An exposed protein surface that mixes small apolar side chains with charged ones poses a chemical problem: a binder must displace water from the first kind without leaving the second buried and unpaired. The surface in this case belonged to an antitoxin Xre/MbcA/ParS-like toxin-binding domain-containing protein from Micrococcales.

Target sequence: MSMDAAIEAHARTTRLDDHEVARRLVNHLGATAVAVLAGSKDAKAPYRWMKATTPTASASERLRAAHRVWQMLADGENERTARAWFVGSNPVLGEQSPLLVLREGRCDEVLKAATAFLDGTWSA

The starting 79-residue minibinder: SRELLEEALQEFLDIQEEMDREYEQDDDDDDDDFYDDMLYDAFIAYMEMYKDFRKGDPKAKKSFRKFIRLLKKIKKKIK

In silico complex, binder last:
């Protein structure tokens, strides 16, 4: 996996406004998962973010990190694998879900875990 | 089994989509506790079930049944 793919995923996410990032994530993961990872206690917040409400800076950071990870996983594997990866427990993250680690604001750790997952998936 | 985990996750996502349609028809935006009490608990239960299955923990069947019971409760709340 080349550094070009990571640069492209970052560039694609940077070009999107917060509303479009929220819309894509809700389509991929559902509104509840998006609310959890963004740090919101309001499960309805992602629907408002999709329309007109700007998320807080910390929520935006988490949403954008999640979108970058999704792009990496969907490109490197497939959408079904990416979806399961986000929700399930992760041994690199101490058996925590990437969703919950993002909720804590530990975005770099989740990016590193996604990279580790992709590095390990084709070594049989 | 991995197939059971993927089917369980798909069932959760289907229920979430159905709740999303009900929410958009009802323009009442004040019930945060409903999502925290039901869907959030279901997410936590799914993550514990995932861990139990991956480790081969004997609790995996019990965790699966708990998750399914939570989904059935959510379905009853959707009219």
């Amino acid at each position: 996996m080349s550094m070009d793919a990571a640069i492209e995923a970052h560039a694609r996410t940077t070009r999107l406004d917060d509303h479009e990032v929220a819309r894509r994530l809700v389509n991929h993961l559902g509104a509840t998962a998006v609310a959890v990872l963004a740090g919101s206690k309001d499960a309805k917040a992602p629907y408002r973010w999709m329309k007109a409400t700007t998320p807080t800076a910390s929520a935006s950071e988490r949403l954008r990190a999640a979108h970058r990870v999704w792009q990496m996983l969907a490109d490197g594997e497939n959408e079904r694998t990416a979806r399961a990866w986000f929700v399930g427990s992760n041994p690199v993250l101490g058996e925590q879900s990437p969703l919950l680690v993002l909720r804590e604001g530990r975005c770099d750790e989740v990016l590193k875990a996604a990279t580790a997952f992709l590095d390990g998936t084709w070594s049989a | 089994s991995r197939e059971l985990l993927e089917e369980a996750l798909q069932e959760f996502l289907d229920i979430q989509e159905e709740m999303d349609r009900e929410y958009e028809q009802d323009d009442d935006d004040d019930d945060d506790d409903f999502y925290d009490d039901m869907l959030y608990d279901a997410f936590i239960a799914y993550m514990e079930m995932y861990k139990d299955f991956r480790k081969g923990d004997p609790k995996a069947k019990k965790s699966f049944r708990k998750f399914i019971r939570l989904l059935k409760k959510i379905k009853k709340k959707i009219k």

Every structure and binding outcome here was computed, and none was measured. A script chose the mutations, all in the binder, and each variant was compared with the best design so far, called the reference.

## Variant 1: position 40

Tyr40 to Ala shortened a side chain in the binder's second helix. Its original contacts were unknown, because the starting design could not be placed reliably on the target. Predicted engagement remained steady, and the placement stayed uncertain.

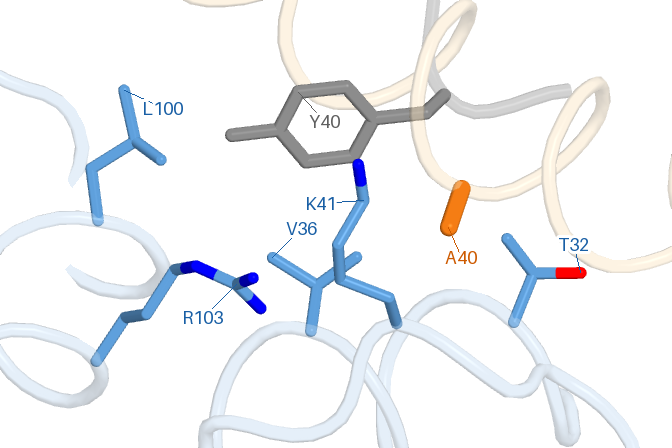
Tyr40 to Ala, with the old side chain gray, the new one orange, and target residues including Val36 and Arg103 blue. In every panel, a dashed line is a polar contact in that particular model; the text counts only contacts that most of the models share.

## Variant 2: positions 6 and 43

Glu6 to Tyr and Phe43 to Arg replaced residues with no established partners. The modelled interaction was weaker than the reference's, with no dependable structure to explain why.

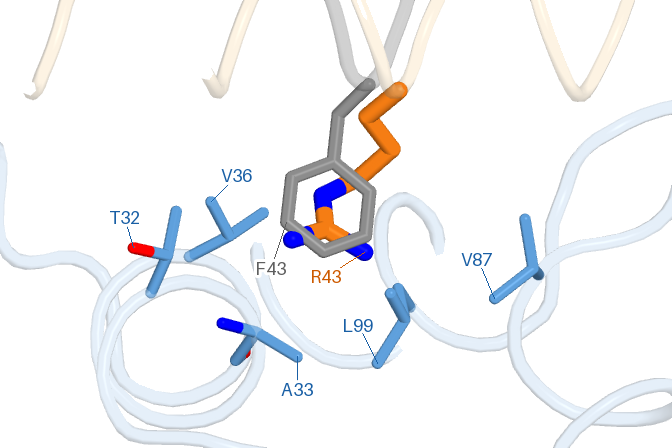
Phe43 to Arg, with target Thr32, Val36 and Val87.

## Variant 3: positions 20, 39 and 54

Asp20 to Phe, Leu39 to Thr and Arg54 to Tyr also altered residues whose contacts were unknown. Together they seemed to hurt predicted binding, for reasons the uncertain geometry left open.

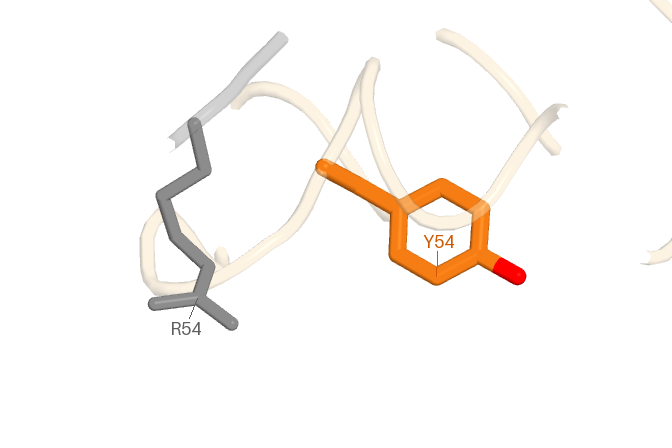
Arg54 to Tyr, with the old binder laid onto the new pose and no target residue close enough to draw.

## Variant 4: position 9

Given Leu9 to Val, at a first-helix position with no known partner, the binder was expected to bind no differently. Val9 made no lasting contact with the target.

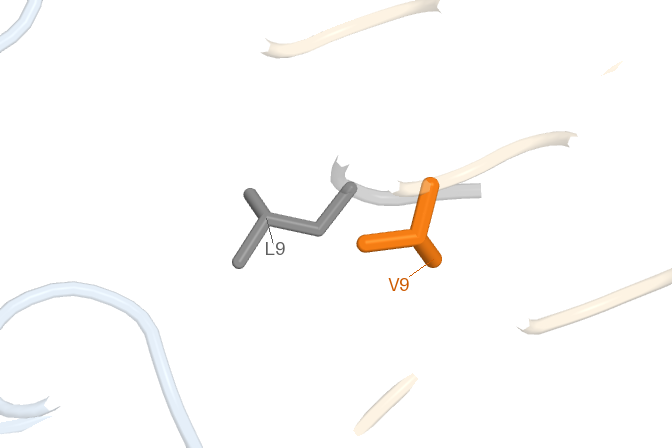
Leu9 to Val, with the old binder superimposed on the new pose and no target residue near enough to show.

## Variant 5: position 43

Phe43 to Tyr added a hydroxyl to a ring whose surroundings were still undefined. Computed engagement held level, and no clear binding mode emerged.

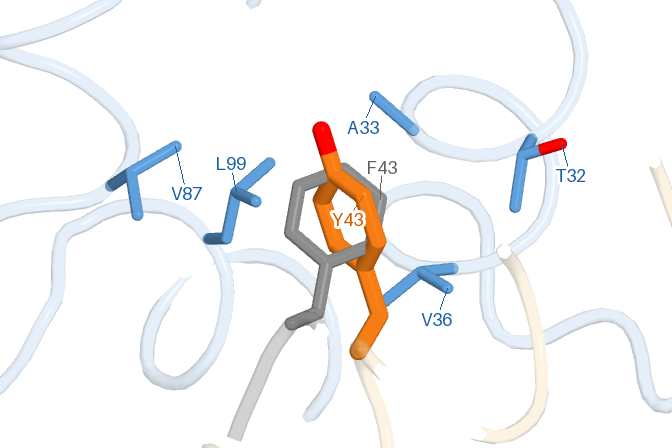
Phe43 to Tyr, with target Ala33, Val87 and Leu99.

## Variant 6: positions 20, 43 and 54

Asp20 to Glu, Phe43 to Asp and Arg54 to Leu again changed residues without assignable contacts. The predicted interaction was weaker, with no structural explanation. The starting design remained the reference.

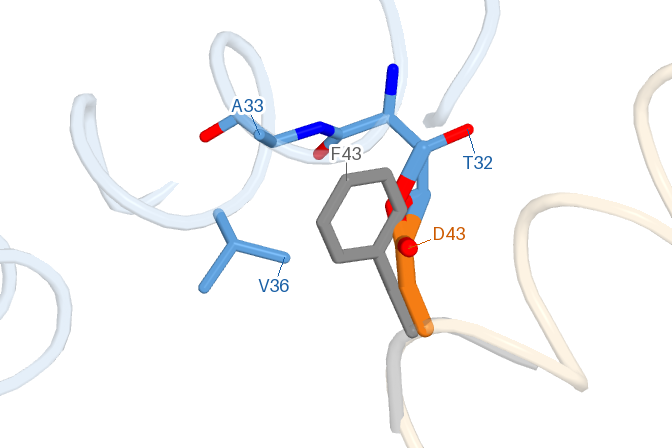
Phe43 to Asp, with target Thr32, Ala33 and Val36 and the old binder laid onto the new pose.

## Variant 7: positions 10 and 40

Gln10 to Asp and Tyr40 to Met changed one residue in each helix, neither with known partners. The pair seemed to help predicted binding, and this variant became the reference. In a now defined complex, Asp10 formed a salt bridge with target Arg80, while Met40 lay against target Thr32, Ala35, Val36 and the Lys41–Ala43 stretch. The charge pair may have helped fix the binder's orientation.

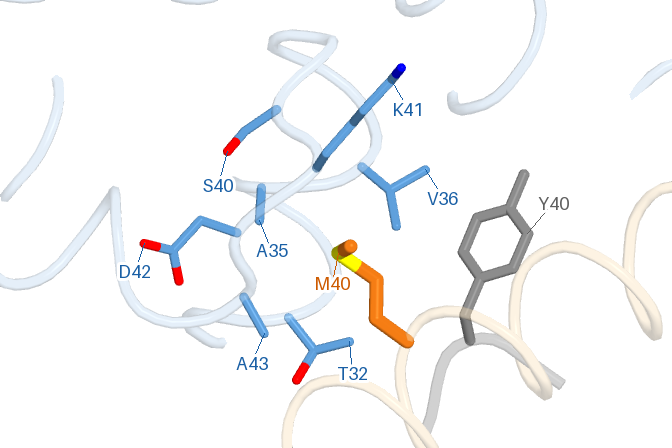
Tyr40 to Met, with target Thr32, Ala35, Val36 and Ala43.

## Variant 8: positions 16 and 40

Gln16 to Glu accompanied Met40 to Tyr, which replaced the broadly packed methionine. Gln16 had touched target Gly30, Ala31 and Thr32, hydrogen-bonding to the last. The variant was expected to bind no differently. Glu16 hydrogen-bonded to target Ala31 and Thr32, while Tyr40 packed only against target Val36. Opposing effects may have cancelled.

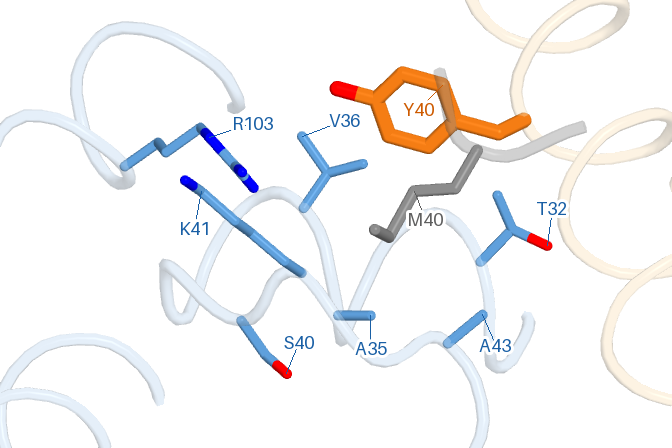
Met40 to Tyr, with target Val36, Ser40 and Arg103.

## Variant 9: positions 16, 22 and 50

Gln16 to Glu, beside target Thr32, came with Glu22 to Ala and Tyr50 to Val. Glu22 had lacked a stable partner, and Tyr50 had rested on target Ser89. Predicted engagement remained steady. Glu16 kept the hydrogen bonds to target Thr32, while Val50 only grazed the surface. New packing by binder Phe43 and Tyr46 may have compensated.

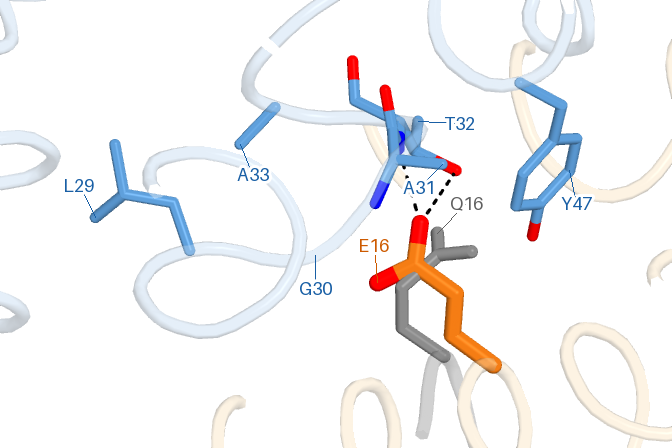
Gln16 to Glu, with target Gly30, Ala31 and Thr32.

## Variant 10: positions 36 and 40

Asp36 to Ser and Met40 to Ile replaced a salt-bridge partner of target Lys44 and the methionine covering target Val36. The modelled interaction matched the reference's. Ser36 hydrogen-bonded to target Asp42 and the Ala43 backbone, and Ile40 retained much of the packing. The new bonds perhaps offset the loss of salt bridges at binder positions 36 and 10.

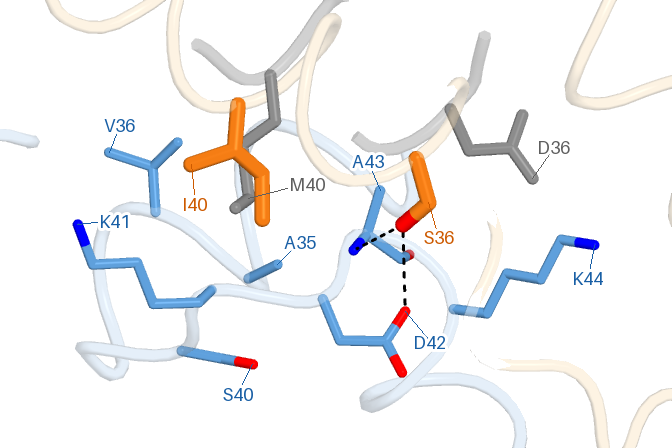
Met40 to Ile and Asp36 to Ser, with target Val36, Asp42, Ala43 and Lys44.

## Variant 11: position 40

Met40 to Tyr, alone this time, replaced the side chain spanning target Val36 and Ala43. It seemed to help predicted binding and was carried forward. Tyr40 packed against target Ala35, Val36 and Ala43 and hydrogen-bonded to target Arg103 and the Ser40 backbone, suggesting that a ring with a polar tip suited this mixed patch.

The new reference differed from the start only by Asp10, which isolated that residue's benefit. It differed from variant 8 only at position 16, implying that glutamate had carried a cost there.

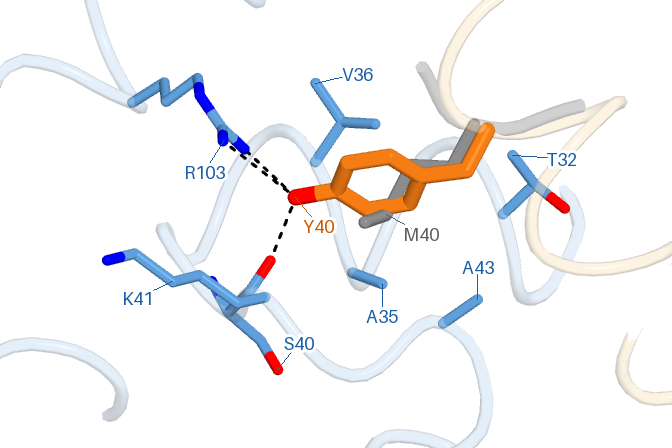
Met40 to Tyr, with target Ala35, Val36, Ser40 and Arg103.

## Variant 12: positions 20 and 26

Asp20 to Lys reversed the charge of a residue hydrogen-bonded to target Tyr47, while Asp26 to Glu lengthened a loop residue with no regular contact. The variant was predicted to bind far worse and could no longer be placed reliably. Losing the hydrogen-bond acceptor was a plausible cause, although the mutations were not separated.

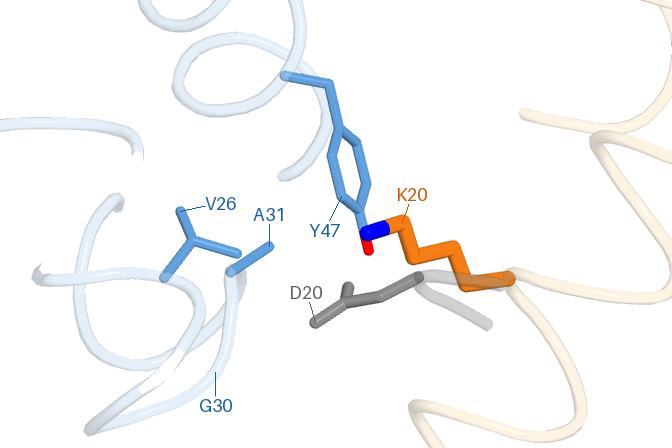
Asp20 to Lys, with target Val26, Ala31 and Tyr47.

## Variant 13: positions 9, 36 and 43

Leu9 to Phe, Asp36 to Ala and Phe43 to Ile came together. Leu9 had touched target Ala84 and Val87, Asp36 had paired with target Lys44, and Phe43 had covered target Thr32, Ala33, Val87 and Leu99. Predicted engagement intensified greatly, making this the reference.

Phe9 extended its packing to target Arg83, Ala36 still touched target Lys44, and Ile43 kept all its predecessor's partners except Leu99. Binder Arg54 gained a salt bridge with target Glu95. Redistributing apolar bulk around target Val87 may have seated the helices better, but no single mutation could be credited.

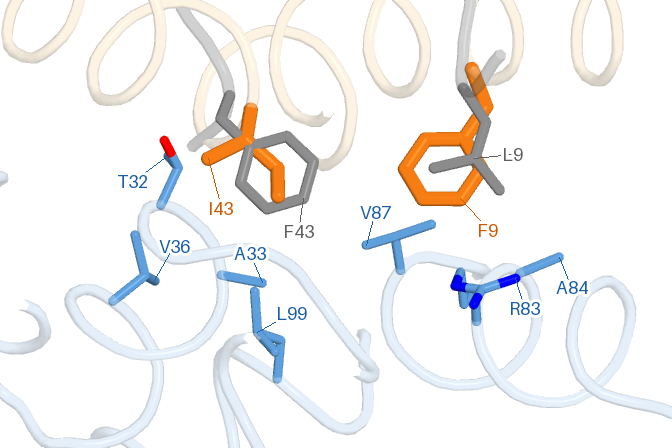
Phe43 to Ile and Leu9 to Phe, with target Thr32, Arg83, Ala84 and Val87.

## Variant 14: positions 40, 51 and 54

Tyr40 to Met, Lys51 to Arg and Arg54 to Ala replaced, respectively, the ring bonded to target Ser40 and Arg103, a lysine brushing target Ser89 and Glu95, and that glutamate's salt-bridge partner. The computed interaction matched the reference's. Met40 preserved the apolar contacts, and binder Arg51, Ala54 and Lys55 gathered against target Glu95, possibly making up for the lost polar bonds.

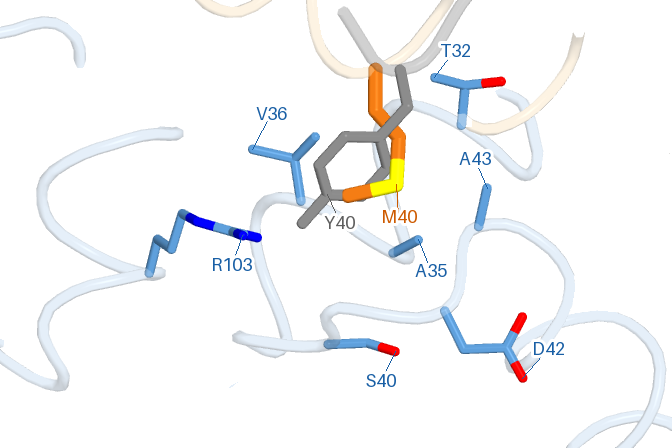
Tyr40 to Met, with target Val36, Ser40, Ala43 and Arg103.

## Variant 15: positions 16 and 23

Gln16 to Glu and Tyr23 to Met altered two hydrogen-bonding residues, the first partnered with target Thr32, the second with target Lys51 and the Tyr47 backbone. The pair seemed to hurt predicted binding severely. Glu16 lost the bond to the target Thr32 backbone, and Met23 kept only packing against target Tyr47. Since earlier variants had accommodated Glu16, losing the tyrosine was probably the larger cost.

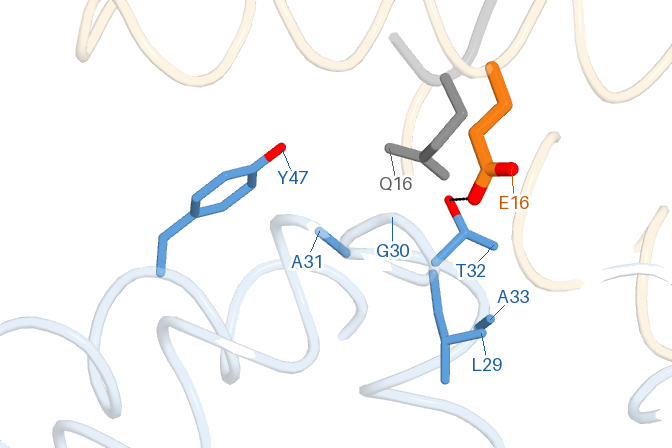
Gln16 to Glu, with target Gly30, Thr32 and Tyr47.

## Variant 16: positions 13, 16 and 39

Leu13 to Ser, Gln16 to Phe and Leu39 to Thr replaced a leucine skimming target Arg83 and two residues in contact with target Thr32. The variant was expected to bind far worse. The binder shifted, Ser13 found no consistent partner, and Phe16 scarcely reached target Thr32, although Thr39 hydrogen-bonded to it. The phenyl ring's inability to replace glutamine's hydrogen bonds likely contributed.

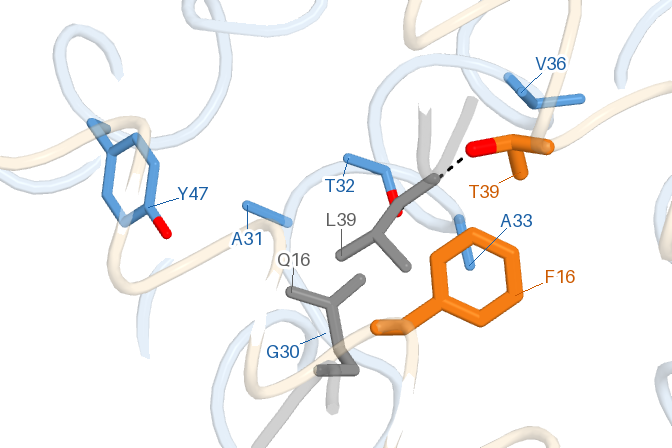
Gln16 to Phe and Leu39 to Thr, with target Gly30, Thr32 and Val36.

## What the predictions favored

The best design overall was variant 13, which differed from the start by Leu9 to Phe, Gln10 to Asp, Asp36 to Ala and Phe43 to Ile. It was predicted to bind far better than the start, through a confidently modelled interface.

Final sequence: SRELLEEAFDEFLDIQEEMDREYEQDDDDDDDDFYADMLYDAIIAYMEMYKDFRKGDPKAKKSFRKFIRLLKKIKKKIK

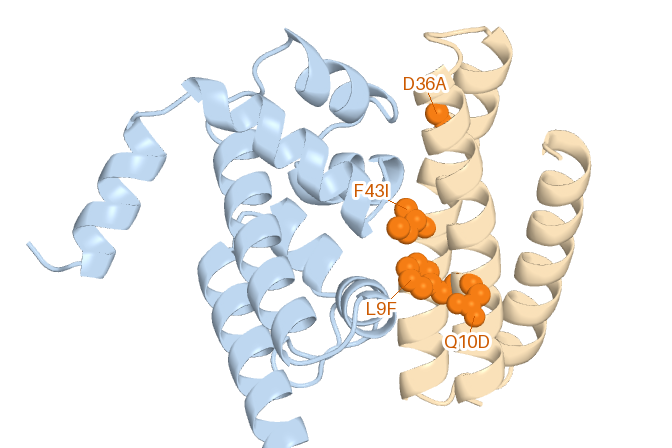
The final complex, with the target pale blue, the binder pale orange, and side chains that differ from the start as orange spheres.

The predictions favored an apolar core, with binder Phe9, Ile43, Tyr46 and Met47 around target Val87, Phe12 and Leu39 on target Thr32, and Ile44 on target Val36. Complementary charges surrounded it: binder Asp10, Asp27, Asp33 and Arg54 met target Arg80, Lys51, Lys44 and Glu95, respectively. Position 36 did not need a charge.

They also favored specific hydrogen-bonding groups: an amide at position 16 for target Thr32, a carboxylate at 20 for target Tyr47, and a phenol at 23 for target Tyr47 and Lys51. Tyrosine was preferred at 40 in a direct comparison, although methionine was workable. The changes to avoid, all judged from combined mutations, were a charge at 43, replacement of Asp20 or Tyr23, and an apolar ring at 16.